Mutations in a nanobody designed against an Agromyces GAF domain-containing protein

The target is a GAF domain-containing protein from Agromyces, and the sequence used may represent one domain of it. The binding site combines a helical surface with neighbouring strands and loops. The binder is a 126-residue nanobody. All structures and binding effects described here are inferred by computation rather than observed in experiments.

Target sequence: MTLPAGVAEAVERHPELPPFRLLLPAGWTRHLPTDDEERELLARMRERIRPLGRPDLEFQLTAGTKAAFRELRAKDGIAMYLPTEVGESTAVPMSMSACRITGPDGRPLDGQVAELFRRHGAEFLGDDRTIVRWRRTFATLPGLERVGTEQVNHLVPVPGTGRRVGVLLSTAILRDPGDPVEGIDLDALVAFADAIASTFAWAPSRGAAGD

Starting nanobody: DVQLVESGGGLVQAGGSLRLSCAASGFTFSSYIMYWGRQAPGKGREWVSGISQEGDETAYASSVKGRFTISRDNAKNTLYLQMNNLKPEDTALYYCVKPAPRIPFYPGDPIENGYWGQGTQVTVSS

Structure prediction before any mutation:
Amino acid sequence: MTLPAGVAEAVERHPELPPFRLLLPAGWTRHLPTDDEERELLARMRERIRPLGRPDLEFQLTAGTKAAFRELRAKDGIAMYLPTEVGESTAVPMSMSACRITGPDGRPLDGQVAELFRRHGAEFLGDDRTIVRWRRTFATLPGLERVGTEQVNHLVPVPGTGRRVGVLLSTAILRDPGDPVEGIDLDALVAFADAIASTFAWAPSRGAAGD
Amino acid sequence: DVQLVESGGGLVQAGGSLRLSCAASGFTFSSYIMYWGRQAPGKGREWVSGISQEGDETAYASSVKGRFTISRDNAKNTLYLQMNNLKPEDTALYYCVKPAPRIPFYPGDPIENGYWGQGTQVTVSS
């Protein structure tokens, strides 16, 4: 998978993980799960939305953003990646988060991964057998499965933990019959999520020197 | 499995008041923002008001601002709409709405794709 030109590197640090990086598409921004990041993002959203004269949209996006940060903090989240600075022609109904996950009771994640392969259509992403990928479909309305959220998950085991710890990249993609962006294909958006996830790399430790 | 059951509608004279309730079940009510929507005869669905998860932020359509008050009781899984100074143009079927999930910075219609209850009729006579 090929990312568009103008990608930016995001380097993530967490006290219980080796540092890692992703390449983000042009116009995607990285947000830490802090109150300051939430407040700053909300301020930017309000400035963009206020001229539209749509209080319903402003309220939904504001409250939804607050909920997203709350969820990220609750899940041992590392960062959230959003297409906040994209042009109208490159707007996509996607967001991605990175969270640290652990096996139950400190056990390896092997049981959960085996279940993902057996029952949830998990597969390895690409030829490198280090990224496990699966999808989940969430309906918003009973009996109308086209409306809702598609979740694309990418799990990367943390080296040296005996597969007890992983980084989970979760990408939410909206499925919406009233989608204002014509021509958006769900499978293309899933491939886009895969392309971003495929750039995942553990960054070398920098020790006390810092960079 | 999501259920939204509205009540409290009825016939009222212009200038009067009604309080609508919505009993929610089948999801963790306190984790979601909630809306009231309405549909007048022969018209499309209209967003009326929204309230945040904890009830500390609210918003209203311009046509009802200052007259309607949204509130929630998370311990009772109940959403409310206090409607004061009712006008004939407020006549509609009123719905409790669980909005569709949204992604920041992506435009969409949160009302069209939300989960709507069965509605409660409000009729305002002159």

Residues are numbered sequentially along each chain, not by an antibody scheme. Each step mutates the reference, meaning the best design so far. Mutated residues belong to the nanobody, and the residues they contact belong to the target.

The first step, Asn113Gln, lengthens a CDR3 side chain that hydrogen-bonds to target Asp176. The variant is predicted to perform on par with the reference. Gln113 only grazes Asp176 and its surroundings, which suggests that the hydrogen bond contributes little. Asn113 stays.

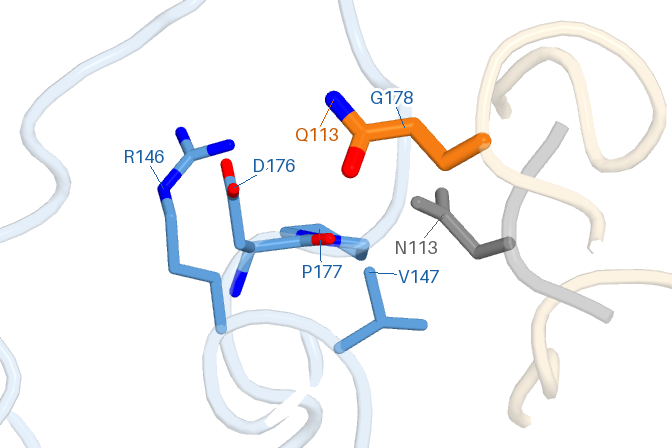
Asn113Gln near target Arg146, Val147 and Asp176, with the old side chain in gray, the new one in orange and target residues in blue. These views use one predicted model apiece and draw its polar contacts as dashes; the description keeps to bonds found in a majority of the models.

Tyr106Thr replaces a CDR3 ring that packs against target Val92 and Pro93. Modelled against the target, the variant shows no change in affinity. Thr106 keeps only the Pro93 contact, so the full ring appears dispensable in this pose. The mutation is not adopted.

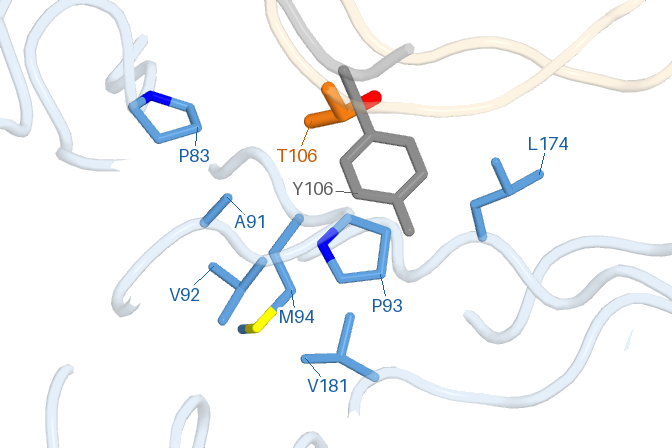
Tyr106Thr beside target Val92, Pro93 and Met94.

Tyr106Leu puts an aliphatic side chain in place of the same ring on Val92 and Pro93. Versus the reference, the variant is predicted to be the weaker binder. Leu106 still touches both residues, so the contacts do not explain the loss. Tyr106 stays.

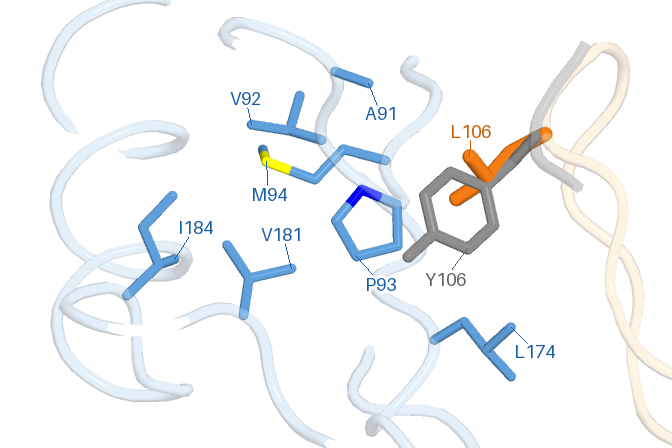
Tyr106Leu with target Val92, Pro93 and Leu174.

Pro104Arg exchanges a CDR3 proline resting on target Leu82 for a long, charged residue. In terms of computed binding, this is a step backward. Arg104 loses Leu82 and merely brushes Met45, Leu61 and Thr65. A charge probably suits this largely nonpolar area poorly, and the loop may also miss the rigidity of proline, which is retained.

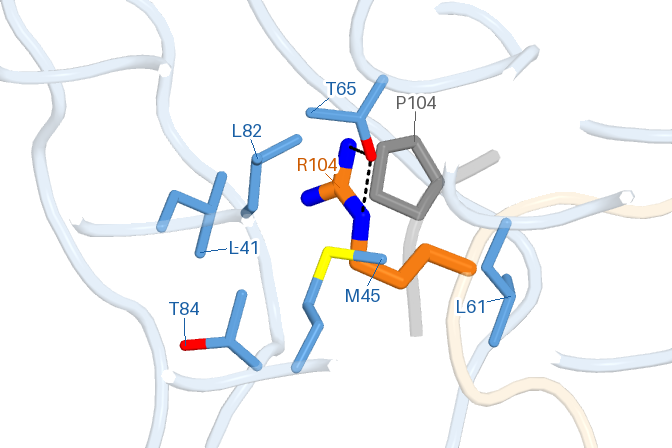
Pro104Arg among target Met45, Leu61, Thr65 and Leu82.

Pro101Val changes another CDR3 proline, this one packed against target Thr140. The prediction is improved binding. Val101 lies on Leu174, and the pose shifts. Nanobody Arg102 forms a salt bridge with target Glu71, and nanobody Ile103 now meets target Gly64 and Ala67, while target Gln60 loses its contacts with nanobody Ile33, Ala100 and Arg102. The gain may come from a less constrained loop settling differently as much as from the valine's own packing. This variant becomes the reference.

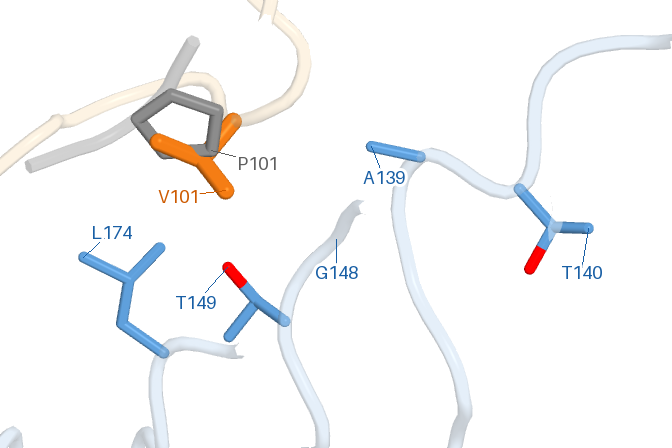
Pro101Val near target Thr140, Gly148 and Leu174.

Tyr106Val revisits the tyrosine, which in the shifted pose packs on target Pro93 and Leu174 and has a backbone hydrogen bond with Gln60. The variant is expected to perform about as well as the reference. Val106 lacks the hydrogen bond but preserves both nonpolar contacts, which seems to be enough here. The reference is unchanged.

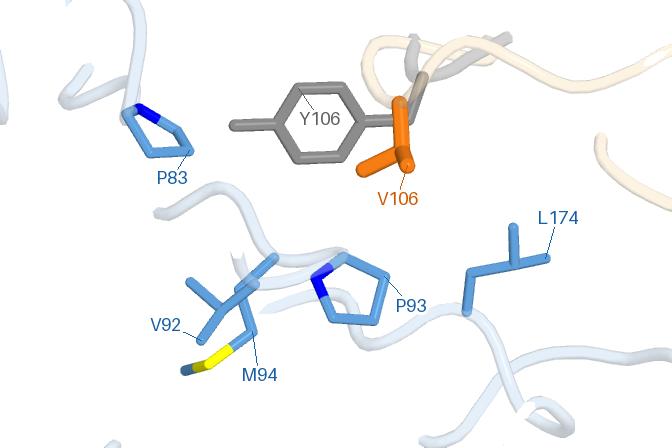
Tyr106Val beside target Pro93 and Leu174.

Tyr106Asp places a carboxylate where the ring meets Pro93 and Leu174. The model gives a large loss in affinity. Asp106 makes only marginal contact with Leu174. The likely cause is lost packing, together with the cost of drawing a charge out of water beside a nonpolar patch. The mutation is dropped.

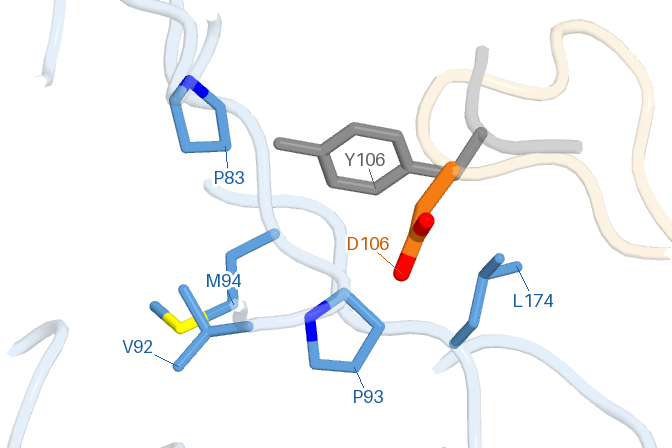
Tyr106Asp with target Val92, Pro93 and Leu174.

Ile103Glu introduces a charge at a CDR3 position that packs against Gly64, Ala67, Ala68 and Glu71 on a target helix. Versus the reference, the variant is predicted to be the stronger binder. Glu103 contacts the strands instead, hydrogen-bonding to Thr149 and packing on Thr149 and Leu174. Nanobody Ala100 and Val101 gain target Val147, and nanobody Pro104 moves from target Gln60 to Gly64. Nanobody Tyr106 loses its bond to Gln60, but an unfavorable approach between nanobody Asp109 and target Asp56 also disappears. Glutamate plausibly fits because its stem can rest on leucine while its tip finds a hydroxyl partner. It is carried forward with Val101.

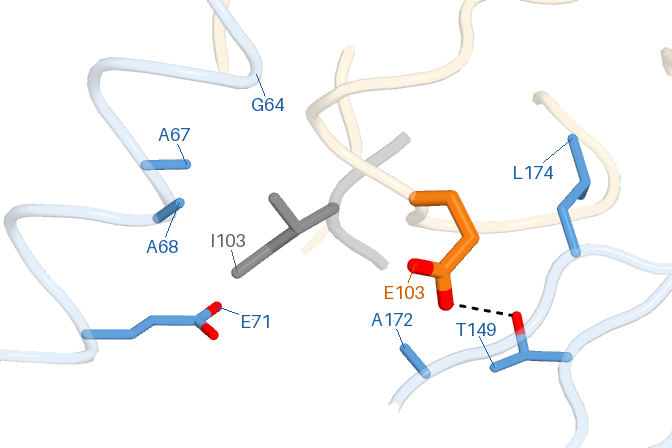
Ile103Glu with target Gly64, Ala67, Thr149 and Leu174.

Glu103Gly removes the side chain that now engages Thr149 and Leu174. For predicted binding, this is a large step backward. Gly103 has no lasting target contact. Nanobody Arg102 loses its salt bridge, and nanobody Tyr106 loses its hold on target Val92 and Pro93; its regained bond to Gln60 and some new packing elsewhere do not compensate. A side chain at 103 appears to steady the whole loop, and glycine's flexibility may add to the cost. Glu103 stays.

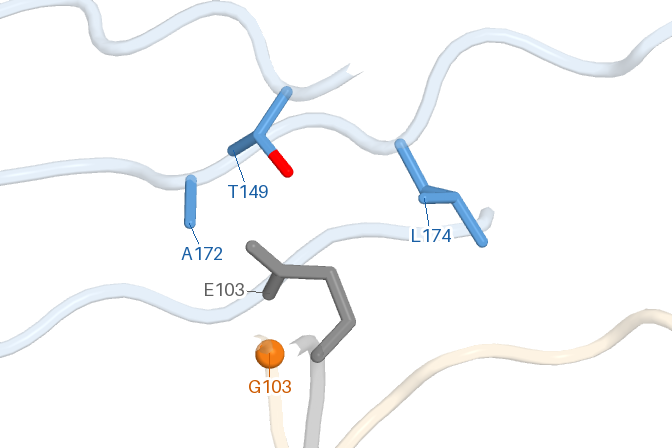
Glu103Gly near target Thr149, Ala172 and Leu174.

Gly50Glu adds a side chain at a CDR2 position in slight contact with target Phe59. The computed result is much poorer binding. No reliable pose emerges, so new contacts cannot be assigned. There may be no room for a large, charged group next to Phe59, and Gly50 is kept.

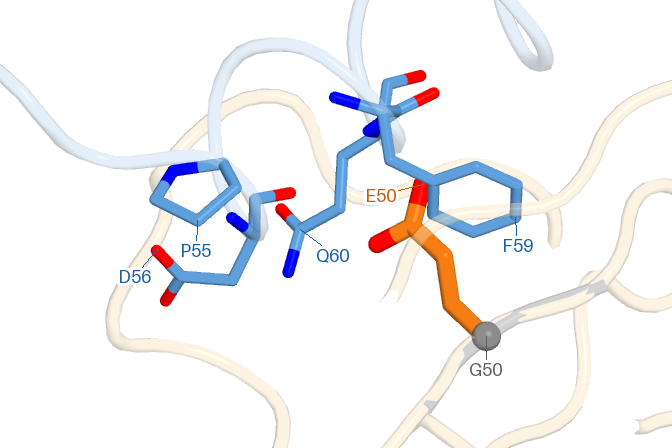
Gly50Glu, laid onto the earlier design's pose, with target Pro55, Asp56, Phe59 and Gln60.

Phe105His alters a CDR3 ring that sits among target Thr65, Ala68, Met80 and Leu82. The variant is predicted to perform far worse than the reference. The model cannot place it with confidence. A smaller, more polar ring is probably a poor match for this mostly hydrophobic pocket between helix and strand. Phe105 stays.

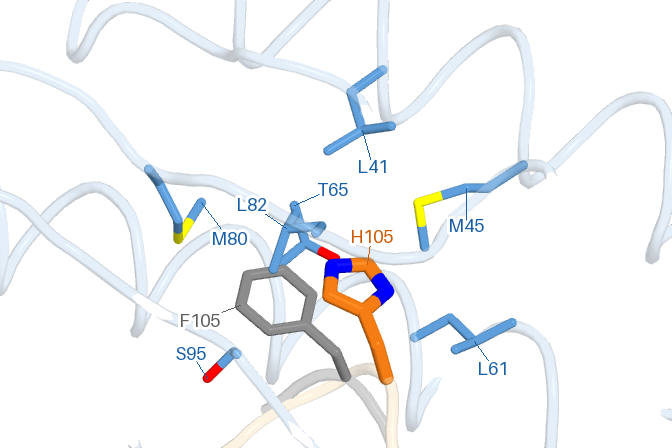
Phe105His among target Thr65, Met80, Leu82 and Ser95.

Tyr106Ile replaces a tyrosine that by now hydrogen-bonds to the backbone of target Val92 and Met94 and packs on both, as well as on Pro93 and Leu174. The modelled outcome is a loss in affinity. Ile106 packs on Pro93, Ile173 and Leu174 but makes neither hydrogen bond. The bond from nanobody Glu103 to target Thr149 also goes, as does the contact of nanobody Pro107 with target Gln60. Tyrosine's polar contacts may matter more in this reference than in those that tolerated threonine or valine. It is retained.

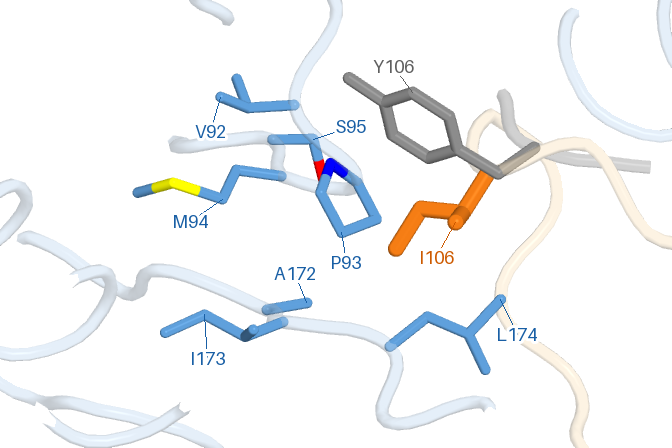
Tyr106Ile with target Val92, Pro93, Met94, Ile173 and Leu174.

Glu112Asn removes a charge from a CDR3 residue that only skims target Leu144. The variant is predicted to bind as well as the reference. Asn112 is just as peripheral, which likely explains the indifference. Glu112 remains.

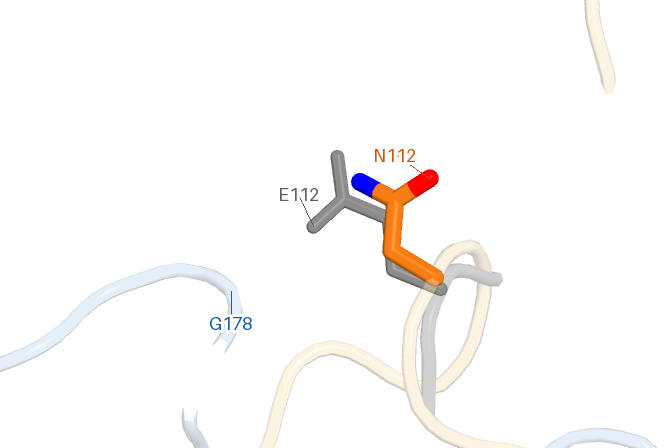
Glu112Asn near target Gly178.

Phe105Ile substitutes a branched hydrophobic side chain for the ring contacting Thr65, Ala68, Met80 and Leu82. In computed binding, this is a large setback. As with histidine, the pose is uncertain. Together, the two variants suggest that neither a ring nor hydrophobicity alone suffices, and that the pocket favors the size and flat, nonpolar face of phenylalanine. The mutation is dropped.

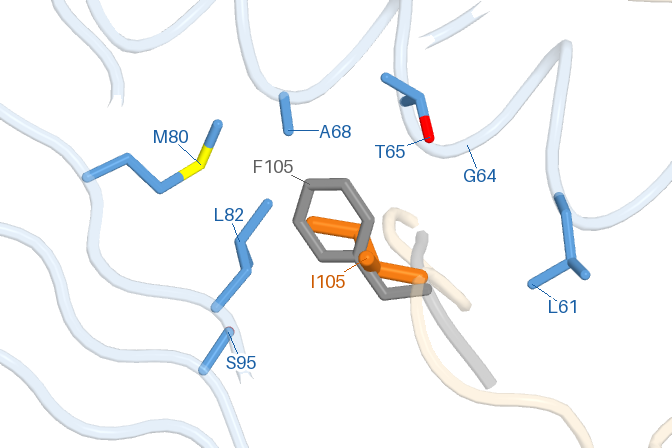
Phe105Ile among target Thr65, Ala68, Met80 and Leu82.

Gly108Ala adds a methyl group to a CDR3 residue in faint contact with target Gln60 and Asp176. The predicted result is improved binding. The Ala108 backbone hydrogen-bonds to Gln60. Nanobody Phe105 also reaches target Met45, and nanobody Asp109 forms a salt bridge with target Arg54, while nanobody Asn113 gives up its bond to Asp176. Because the new bond at 108 uses the backbone, alanine probably helps by favoring a suitable loop shape. This variant becomes the reference.

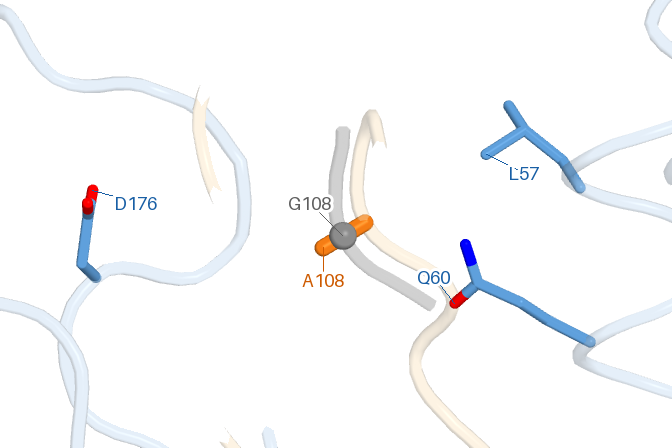
Gly108Ala with target Leu57, Gln60 and Asp176.

Pro99Leu replaces a proline near the start of CDR3 that scarcely reaches target Leu141. The variant is expected to perform on par with the reference. Leu99 packs on Gln60. Nanobody Tyr35 trades packing on target Gln60 for a hydrogen bond to the backbone of target Asp56, and nanobody Pro110 leaves that aspartate. In CDR2, the nanobody's own Asp56 pairs with target Lys66, and its Glu57 meets target Phe59. These gains and losses apparently cancel, and Pro99 stays.

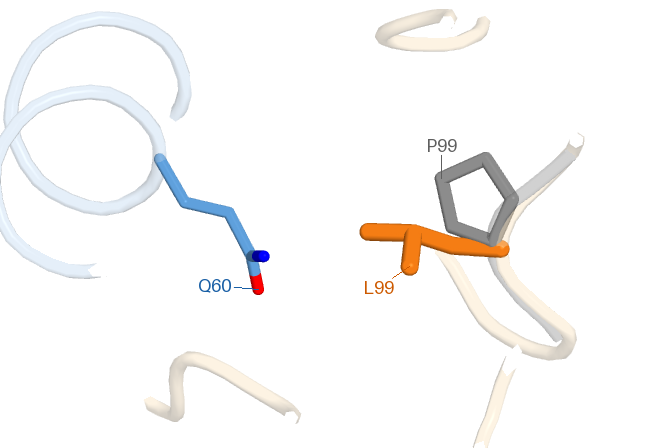
Pro99Leu beside target Gln60.

The best design is Pro101Val+Ile103Glu+Gly108Ala. It is predicted to bind far better than the starting nanobody, and its interface is modelled with confidence.

Final nanobody: DVQLVESGGGLVQAGGSLRLSCAASGFTFSSYIMYWGRQAPGKGREWVSGISQEGDETAYASSVKGRFTISRDNAKNTLYLQMNNLKPEDTALYYCVKPAVREPFYPADPIENGYWGQGTQVTVSS

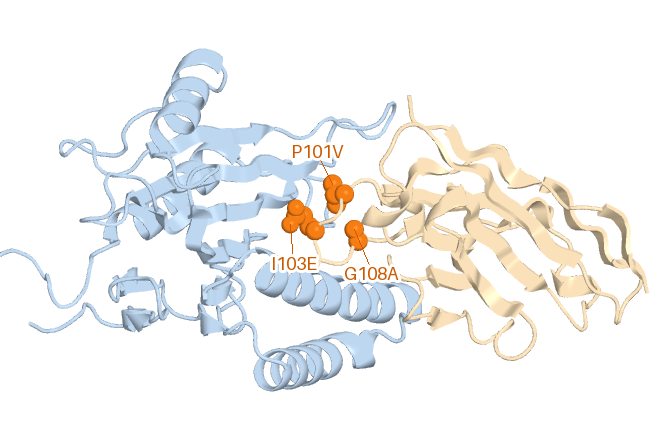
The final complex, with the target in pale blue, the nanobody in pale orange and the side chains that differ from the start as orange spheres.

For this target, the predictions favor an interface carried mainly by CDR3. They favor phenylalanine at 105, in the pocket formed by target Met45, Thr65, Ala68, Met80, Leu82 and Ser95, and tyrosine at 106, which combines packing with hydrogen bonds to the backbone of target Val92 and Met94. Nonpolar valine at 101 and glutamate at 103 share target Leu174, with the glutamate also bonding to Thr149. Proline at 104 and alanine at 108 likely shape the loop.

Around this core, nanobody Ile33, Tyr35 and Trp47 cover target Pro55, Asp56, Phe59 and Gln60. Nanobody Glu54, Glu57, Arg102 and Asp109 pair with target Arg70, Lys66, Glu71 and Arg54, respectively, although none of these positions is tested by mutation. Positions 99, 112 and 113 tolerate the single change tried at each. The predictions argue against glutamate at 50, glycine at 103, arginine at 104, histidine or isoleucine at 105, and leucine, isoleucine or especially aspartate at 106.